Binding this site on an alpha/beta hydrolase from Streptomycetaceae poses two chemical problems at once. A stretch of the target's backbone offers hydrogen bonds that need partners in the right geometry, while the surface around it is largely hydrocarbon, with scattered charges. The binder considered here is a 70-residue miniprotein. Every structure and every effect on binding below is computed, so each is at best a plausible estimate, and none has been measured.

Target sequence: MLDSISGPIVLVAHSMGGTVITNAAAGKTNVKALVYIAAFVPDVGETQGELITKFPGSEVEPVSVPVPYTKADGTTGIDLYLSKDGQAAFAADISTADFRVLQATQRPFDADSFTFPTTAAAWRTIPTWGLVAGRDKAIPPACERWMYSRANARKIVEVPRSSHVVMISHPKIVADLIVDAAKATS

Starting binder sequence: MLHRKRKKFLKRLVKALAEEFGLDVSDDDDDDDDDDDDTIEFKGDDNIRITALDLGGIFGSFVIIIPFPN

Computed backbone of the complex, before any changes:
Amino acid sequence: MLDSISGPIVLVAHSMGGTVITNAAAGKTNVKALVYIAAFVPDVGETQGELITKFPGSEVEPVSVPVPYTKADGTTGIDLYLSKDGQAAFAADISTADFRVLQATQRPFDADSFTFPTTAAAWRTIPTWGLVAGRDKAIPPACERWMYSRANARKIVEVPRSSHVVMISHPKIVADLIVDAAKATS
Amino acid sequence: MLHRKRKKFLKRLVKALAEEFGLDVSDDDDDDDDDDDDTIEFKGDDNIRITALDLGGIFGSFVIIIPFPN
Repeated sequence: MLDSISGPIVLVAHSMGGTVITNAAAGKTNVKALVYIAAFVPDVGETQGELITKFPGSEVEPVSVPVPYTKADGTTGIDLYLSKDGQAAFAADISTADFRVLQATQRPFDADSFTFPTTAAAWRTIPTWGLVAGRDKAIPPACERWMYSRANARKIVEVPRSSHVVMISHPKIVADLIVDAAKATS
Repeated sequence: MLHRKRKKFLKRLVKALAEEFGLDVSDDDDDDDDDDDDTIEFKGDDNIRITALDLGGIFGSFVIIIPFPN
């Protein structure tokens, strides 16, 4: 996909999407900026599980419901679902009605994704921007600040009262950071 | 119906982004939602495409791809 786009690209990721763009953009010369919105910014060899426990404050584990499933190869995998009690950890600053829609439509994570080592770190060569959700109880804000600082982010913006779903509760601030990145790398 | 409600959240971000780029943001661009994929595309003035991929994790962990024309 990225290779089929000839013009300059800004990649934006939230949460676990940060691991996705960190790996996918490595070596892509058309990717000019990475924007991390309350997102993981792993280095080579790191896992999301290691990062989320590096600082205190994550409430992901108590609100995750593990559900076993049978993989295509016959082995057992674990899907993680967000329980009804997860609003305080992930979405404290939106209405309960909106949270219920998100919960009812959620797709589980495979628990293996938390233990998979990162293989490439695009932020080592591509300029980055970071947004810290200041009351994030999924990825601790101290972890977000640490990751963006380590990546030498050109700009770090903090939304002091936002939950993990900062793009839902504060969409204009998120959009403003993305535009800043686009303007800085045009 | 319920999946369309979920897509509203990411569409709000994409709409705010289109406004910041100075694009026309009409409310009648839902035609791309008929597919069963996790992709939201904005085709405002046909010059800029904003593609958002809903990764399906906690609250729609997402990736947005913004290619610039010209």

The binder's first helix lies across the target's helices, from Asp98 to Thr105 and from Ile168 to Ala182. Its third strand, with the residue that follows, pairs with the target's backbone between Pro8 and His14, and the preceding loop reaches target Leu82, Phe90 and Phe109. All mutations are in the binder. Each variant is made from, and compared with, the best design so far, called the baseline.

## Variant 1: Positions 17 and 66

L17V/I66M is expected to leave binding about the same. In the binder's helix, the smaller Val17 still touches target Ala175 and Ile178. In the strand, Met66 keeps the backbone hydrogen bond to target Val10 and also reaches Ile178, while binder Phe59 gains a backbone hydrogen bond to target His14. The additions bring no net benefit, and the baseline stands.

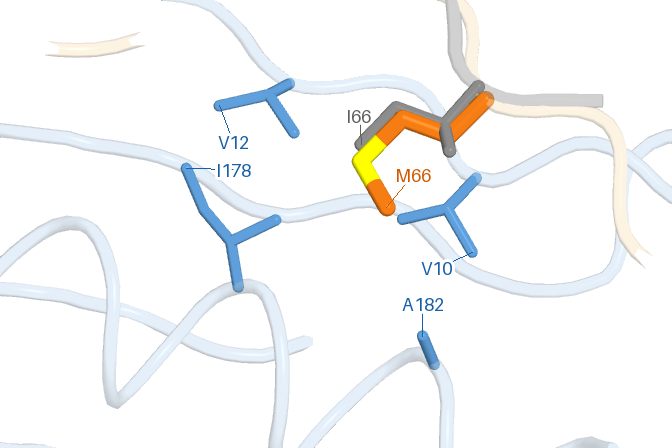
Close-up of I66M, with the old side chain in gray, the new one in orange, and target Val10, Val12, Ile178 and Ala182 in blue. These views use one predicted model apiece and draw its polar contacts as dashes; the text counts only contacts that most of the models share.

## Variant 2: Position 58

I58M makes little predicted difference. Ile58, in the binder's loop, rests against target Leu82, Phe90 and Phe109. Methionine, longer and unbranched, keeps this nonpolar company and extends to Leu80, but the extra reach does not displace the baseline.

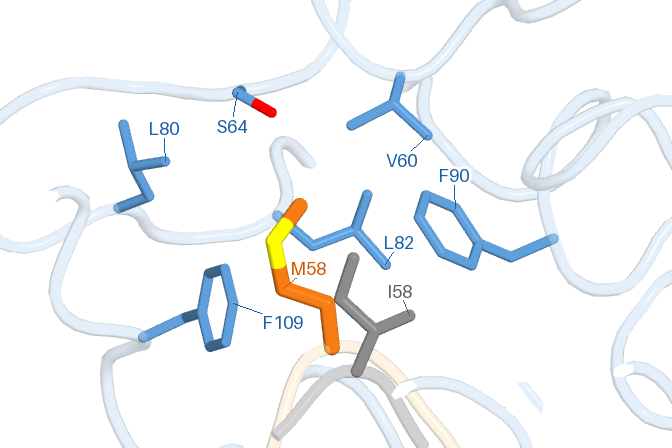
Close-up of I58M with target Leu80, Leu82, Phe90 and Phe109.

## Variant 3: Position 9

F9K is expected to hurt. The ring of Phe9 projects from the binder's helix onto target Asp98, Val101, Leu102 and Ile168. With lysine there, the complex cannot be placed reliably, so no new contacts can be described. A charged, flexible chain is probably a poor substitute on this mostly nonpolar patch, even with an aspartate nearby. Phenylalanine stays.

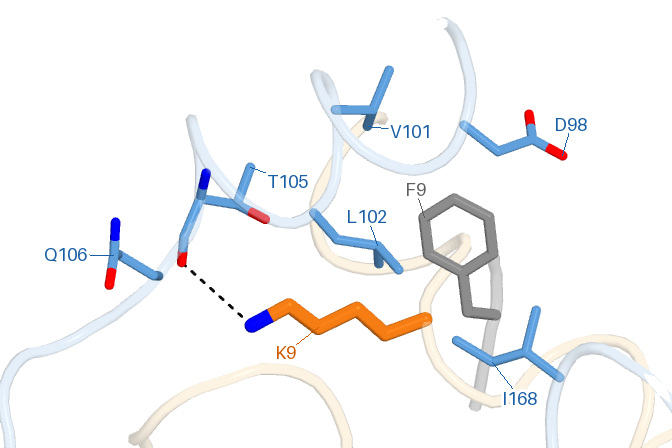
Close-up of F9K with target Asp98, Val101, Leu102 and Ile168.

## Variant 4: Position 2

With L2M, no real change in binding is expected. Leucine and methionine both lean on target Thr105 from the start of the binder's helix. One medium-sized nonpolar side chain does the job of another, and the baseline is retained.

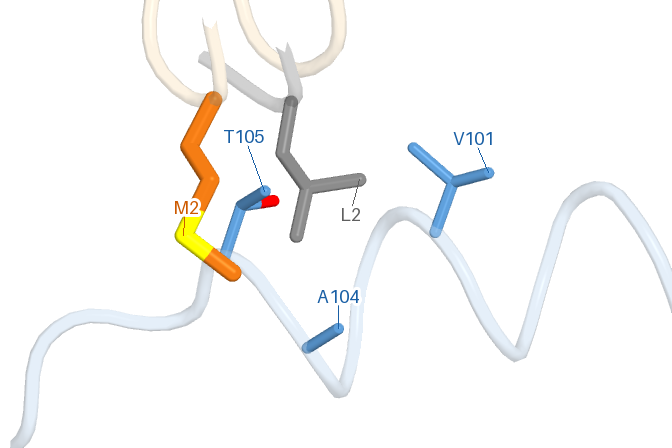
Close-up of L2M with target Val101, Ala104 and Thr105.

## Variant 5: Position 17

L17I is expected to help, and it becomes the baseline. Isoleucine meets the same target residues as leucine, Ala175 and Ile178, so the visible gains lie elsewhere. Binder Leu13 now touches target Met167, binder Glu20 lies against target Asp176, and binder Asp54 forms a backbone hydrogen bond to target Arg107.

Moving the branch closer to the backbone may seat the helix better. Branching alone is an incomplete explanation, since valine branches at the same carbon and gave no gain alongside I66M. Keeping leucine's volume may matter too.

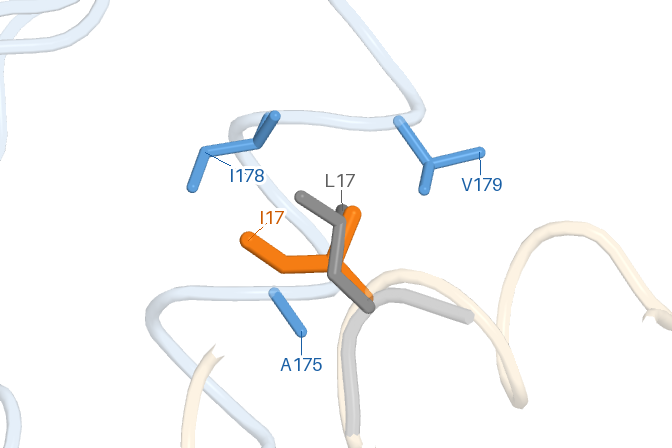
Close-up of L17I with target Ala175, Ile178 and Val179.

## Variant 6: Position 9

Predicted binding suffers with F9D. Of the residues that Phe9 covers, aspartate reaches only target Ile168. Binder Arg6 also loses its hydrogen bonds to target Thr105 and the backbone of Leu102, although binder Gly60 gains a backbone bond to target His14. Both signs of charge have now done poorly at position 9, which suggests that the loss of the large nonpolar ring is the shared cause. The mutation is dropped.

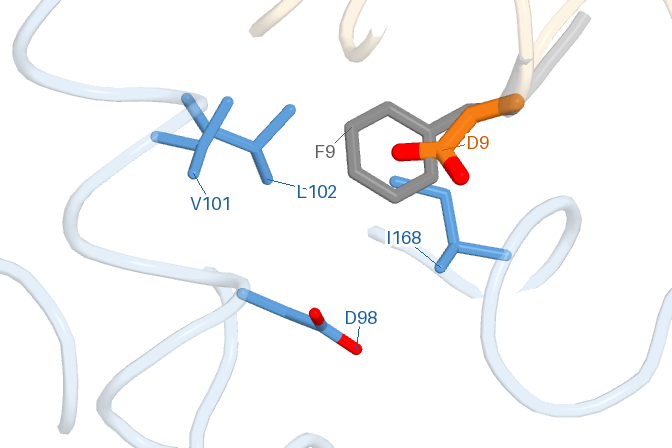
Close-up of F9D with target Asp98, Val101, Leu102 and Ile168.

## Variant 7: Positions 21 and 64

The pair F21M/I64L is expected to hurt. On the binder's helix, Phe21 spans target Val179 and Ala182, whereas methionine holds only Val179. In the strand, Leu64 preserves both the backbone bond and the side-chain contact with target Val12. Binder Leu13 loses target Met167, while binder Leu2 and Phe68 pick up target Thr105 and Lys32, respectively.

The missing ring could be responsible, but so could leucine, which generally favors strands less than isoleucine does. Neither mutation is kept.

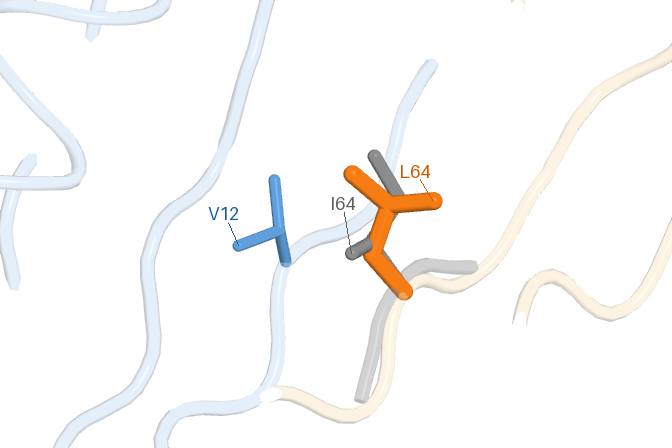
Close-up of I64L with target Val12.

## Variant 8: Position 65

I65T should be roughly neutral for binding, according to the prediction. Ile65, in the binder's strand, touches target Met1 and Leu11; threonine keeps Leu11 and trades Met1 for Ile5. In the loop, backbone bonding to target Arg107 passes from binder Asp54 and Gly57 to Gly56. Threonine shares isoleucine's strand-friendly branching, which may be why its hydroxyl is tolerated. The baseline is unchanged.

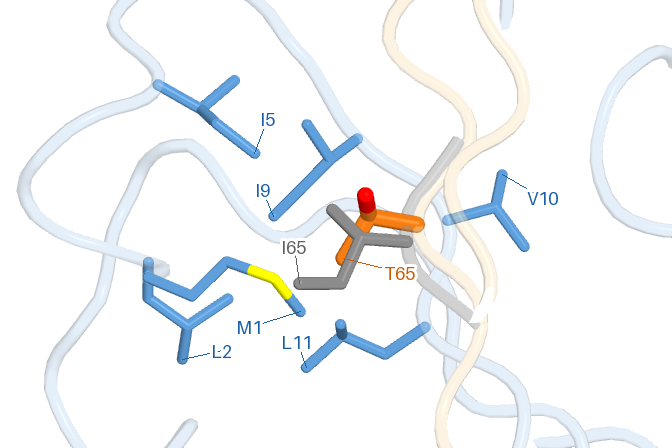
Close-up of I65T with target Met1, Ile5 and Leu11.

## Variant 9: Position 57

G57D is expected to help and is carried forward. Gly57, in the binder's loop, makes a backbone hydrogen bond with target Arg107, whereas Asp57 lies against target Met16. Binder Leu55 and Gly56 take over the backbone bonding to Arg107, and binder Ile58 gains target Tyr81. Binder Leu13 loses its contact with target Met167.

No salt bridge appears between the new carboxylate and the arginine. A likelier explanation is that replacing flexible glycine settles the loop into a more favorable path.

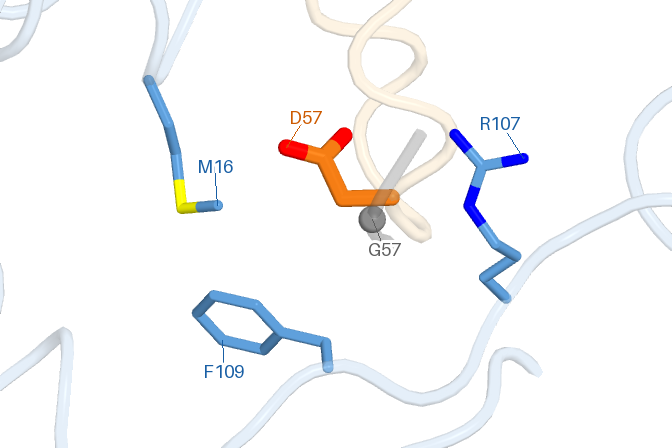
Close-up of G57D with target Met16, Arg107 and Phe109.

## Variant 10: Position 2

L2R is expected neither to help nor to hurt. In this baseline, binder Leu2 only grazes target Val101, Ala104 and Thr105, and arginine finds no consistent partner. Binder Lys5 leaves target Val101, binder Lys8 forms a salt bridge with target Asp98, and binder Val63 touches target Gly17. Position 2 appears too peripheral for its chemistry to matter much, and leucine remains.

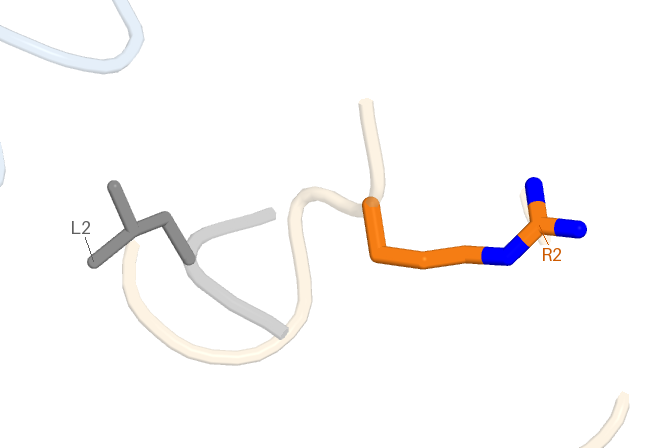
Close-up of L2R, with the old binder superimposed on the new pose and no target residue near enough to be drawn.

## Variant 11: Positions 58 and 68

Together, I58K/F68L leave predicted binding essentially level. In the binder's loop, Lys58 keeps target Leu82 and Gln106, gives up Tyr81 and Phe109, and hydrogen-bonds to Ser64. Just past the strand, Leu68 retains the phenylalanine's hold on target Pro8, Val10 and Ala182 and adds Ile9, Lys32 and Ser186.

Nearby, binder Ile65 gains target Ile5 and Ile9, binder Ile66 gains target Ile178, and binder Pro67 loses target Ile5. The two mutations may each be neutral or may offset one another. The baseline stands.

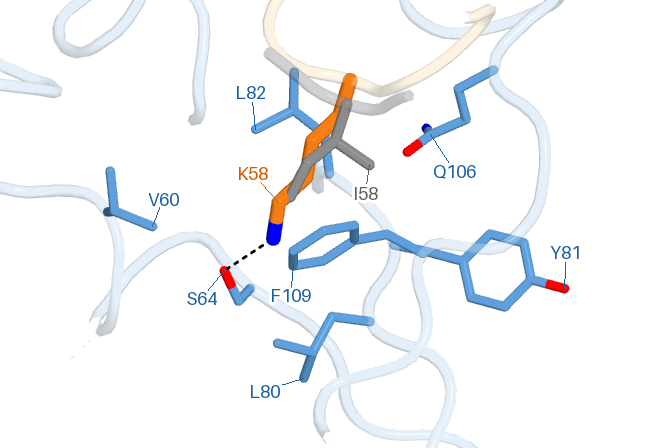
Close-up of I58K with target Ser64, Tyr81, Leu82, Gln106 and Phe109.

## Variant 12: Position 58

I58M, made in a baseline that now carries L17I and G57D, is expected to help and is adopted. Binder Met58 keeps target Tyr81 and Leu82, releases Gln106 and Phe109, and reaches Leu80. Binder Asp57 comes away from target Met16.

Methionine also reached Leu80 in variant 2, without benefit, so that contact alone does not explain the gain. The loop as rearranged by G57D may present the flexible side chain at a better angle. The value of a mutation can depend on the sequence around it.

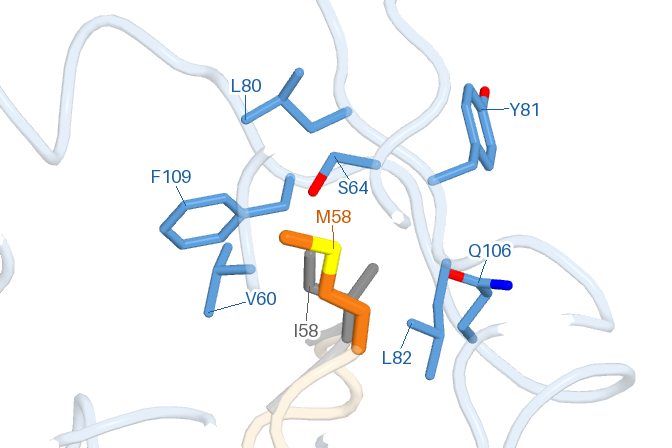
Close-up of I58M with target Leu80, Tyr81, Leu82, Gln106 and Phe109.

## Variant 13: Positions 20 and 64

E20R/I64L is expected to hurt. Glu20, on the binder's helix, forms a salt bridge with target Lys172 but sits close to the like charge of Asp176. Arginine reverses the arrangement, pairing with Asp176 while lying against Lys172, Ala175 and Val179. Binder Leu64 again keeps the contacts with target Val12.

Binder Leu13 gains target Ala175, binder Asp57 gains target Phe109, and binder Pro67 loses target Ile5. These changes offer no clear reason for the decline, though I64L has now appeared in two unfavorable pairs. Both mutations are set aside.

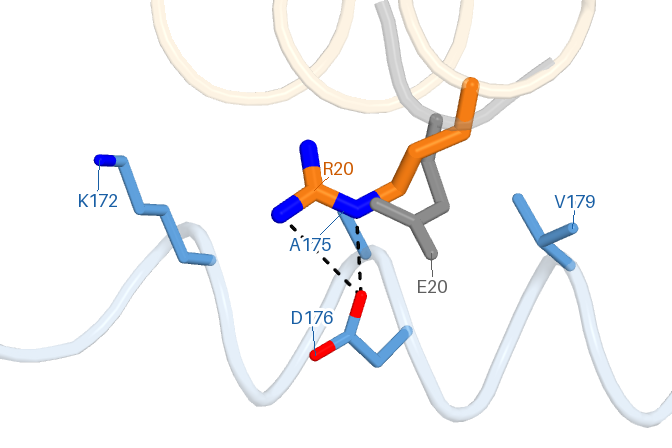
Close-up of E20R with target Lys172, Ala175, Asp176 and Val179.

## Variant 14: Positions 3 and 20

For H3F/E20R, the expectation is little change. Near the start of the binder's helix, Phe3 rests on target Thr105, which histidine only brushes. Binder Arg20 again pairs with target Asp176, and binder Leu13 gains target Ala175. With opposite charges side by side on the target, either sign at position 20 finds a partner and an unfavorable neighbor. The result casts suspicion on I64L in variant 13, although Phe3 could be masking a cost of arginine. The baseline is retained.

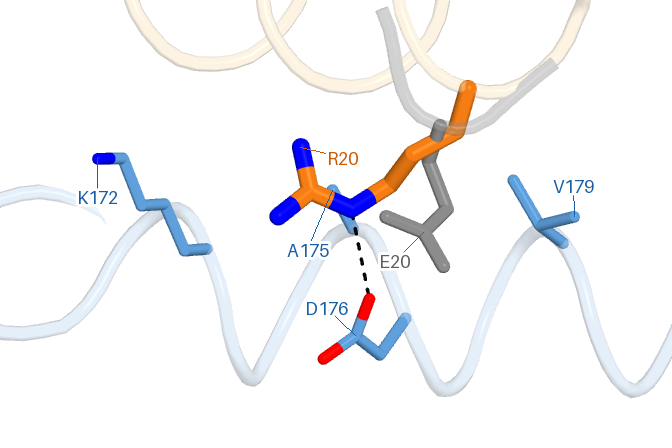
Close-up of E20R with target Lys172, Ala175, Asp176 and Val179.

## Variant 15: Positions 16 and 70

A16L/N70L has no appreciable predicted effect. On the binder's helix, Leu16 makes firmer contact with target Pro171 than alanine does. At the binder's C terminus, Leu70 lacks a stable partner, whereas asparagine touches target Pro8. Binder Arg12 also gains target Pro171, binder Leu13 and Glu20 gain target Ala175, and binder Pro67 loses target Ile5. Added bulk along the helix brings no net advantage in this combination, and neither mutation is kept.

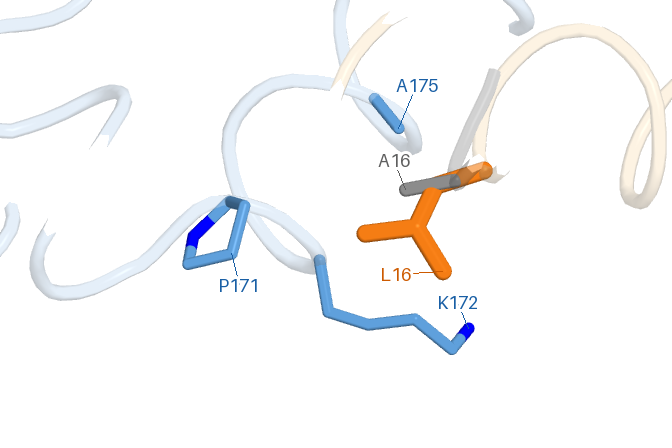
Close-up of A16L with target Pro171, Lys172 and Ala175.

## Variant 16: Positions 56 and 67

G56L/P67T is expected to help, giving a new baseline. In the binder's loop, Leu56 keeps glycine's backbone bond to target Arg107 and adds side-chain contact with it. At the end of the strand, Thr67 touches target Ile5 just as proline does. Binder His3 also settles against target Thr105.

Leucine can lie along the hydrocarbon part of an arginine and restricts the loop more than glycine, while threonine suits a strand better than proline. Either could account for the gain, since neither is tested alone.

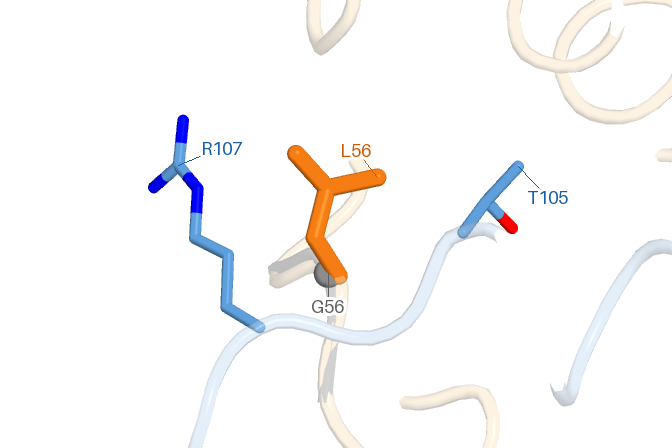
Close-up of G56L with target Thr105 and Arg107.

## Variant 17: Positions 20 and 64

In the updated baseline, E20R/I64L is again expected to hurt, and it is not adopted. Binder Arg20 exchanges the salt bridge to target Lys172 for one to Asp176, and binder Leu64 stays on target Val12. Binder Leu13 gains target Ala175, while binder Arg6 loses its packing against target Leu102. Every variant containing I64L has fared worse, which suggests a preference for isoleucine's shape, but the contacts do not show why and the mutation is never isolated.

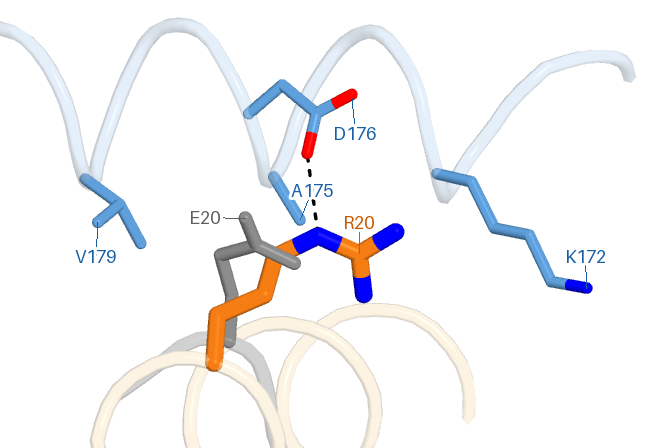
Close-up of E20R with target Lys172, Ala175, Asp176 and Val179.

## What the target favors

The best design is variant 16, which carries L17I/G56L/G57D/I58M/P67T. It is predicted to bind far better than the starting design, and its interface is modelled with confidence.

Final binder sequence: MLHRKRKKFLKRLVKAIAEEFGLDVSDDDDDDDDDDDDTIEFKGDDNIRITALDLLDMFGSFVIIITFPN

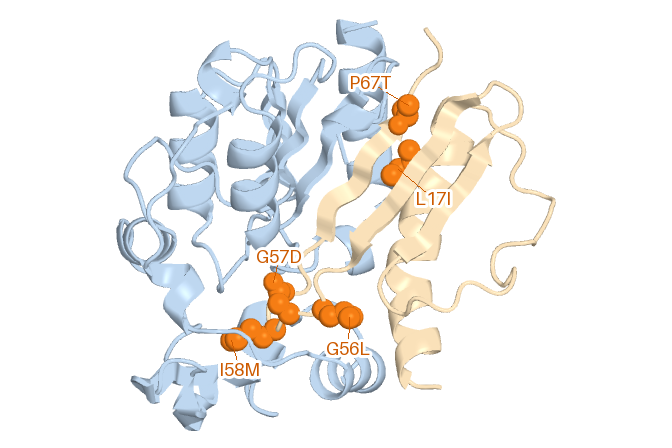
The final complex, with the target in pale blue, the binder in pale orange, and side chains that differ from the start as orange spheres.

The predictions favor a binder helix with a nonpolar face: Phe9 on the target patch around Val101, Leu102 and Ile168, Leu13 on Pro171 and Val174, Ile17 on Ala175 and Ile178, and Phe21 on Val179 and Ala182. Binder Arg6 adds hydrogen bonds to target Leu102 and Thr105.

They also favor a strand in which binder Phe62, Ile64, Ile66 and Phe68 pair by their backbones with target His14, Val12, Val10 and Pro8, respectively. In the loop, the preferred arrangement has Leu56 against target Arg107, aspartate in place of glycine at 57, and Met58 and Phe59 on the nonpolar surface that includes target Phe90 and Phe109.

Binder position 2 accepts varied chemistry, position 65 tolerates threonine, and reversing the charge at 20 shows no advantage. The clearest thing to avoid is a charged side chain at position 9. With less certainty, because the evidence comes from paired mutations, the predictions also argue against leucine at 64 and against giving up the ring at 21.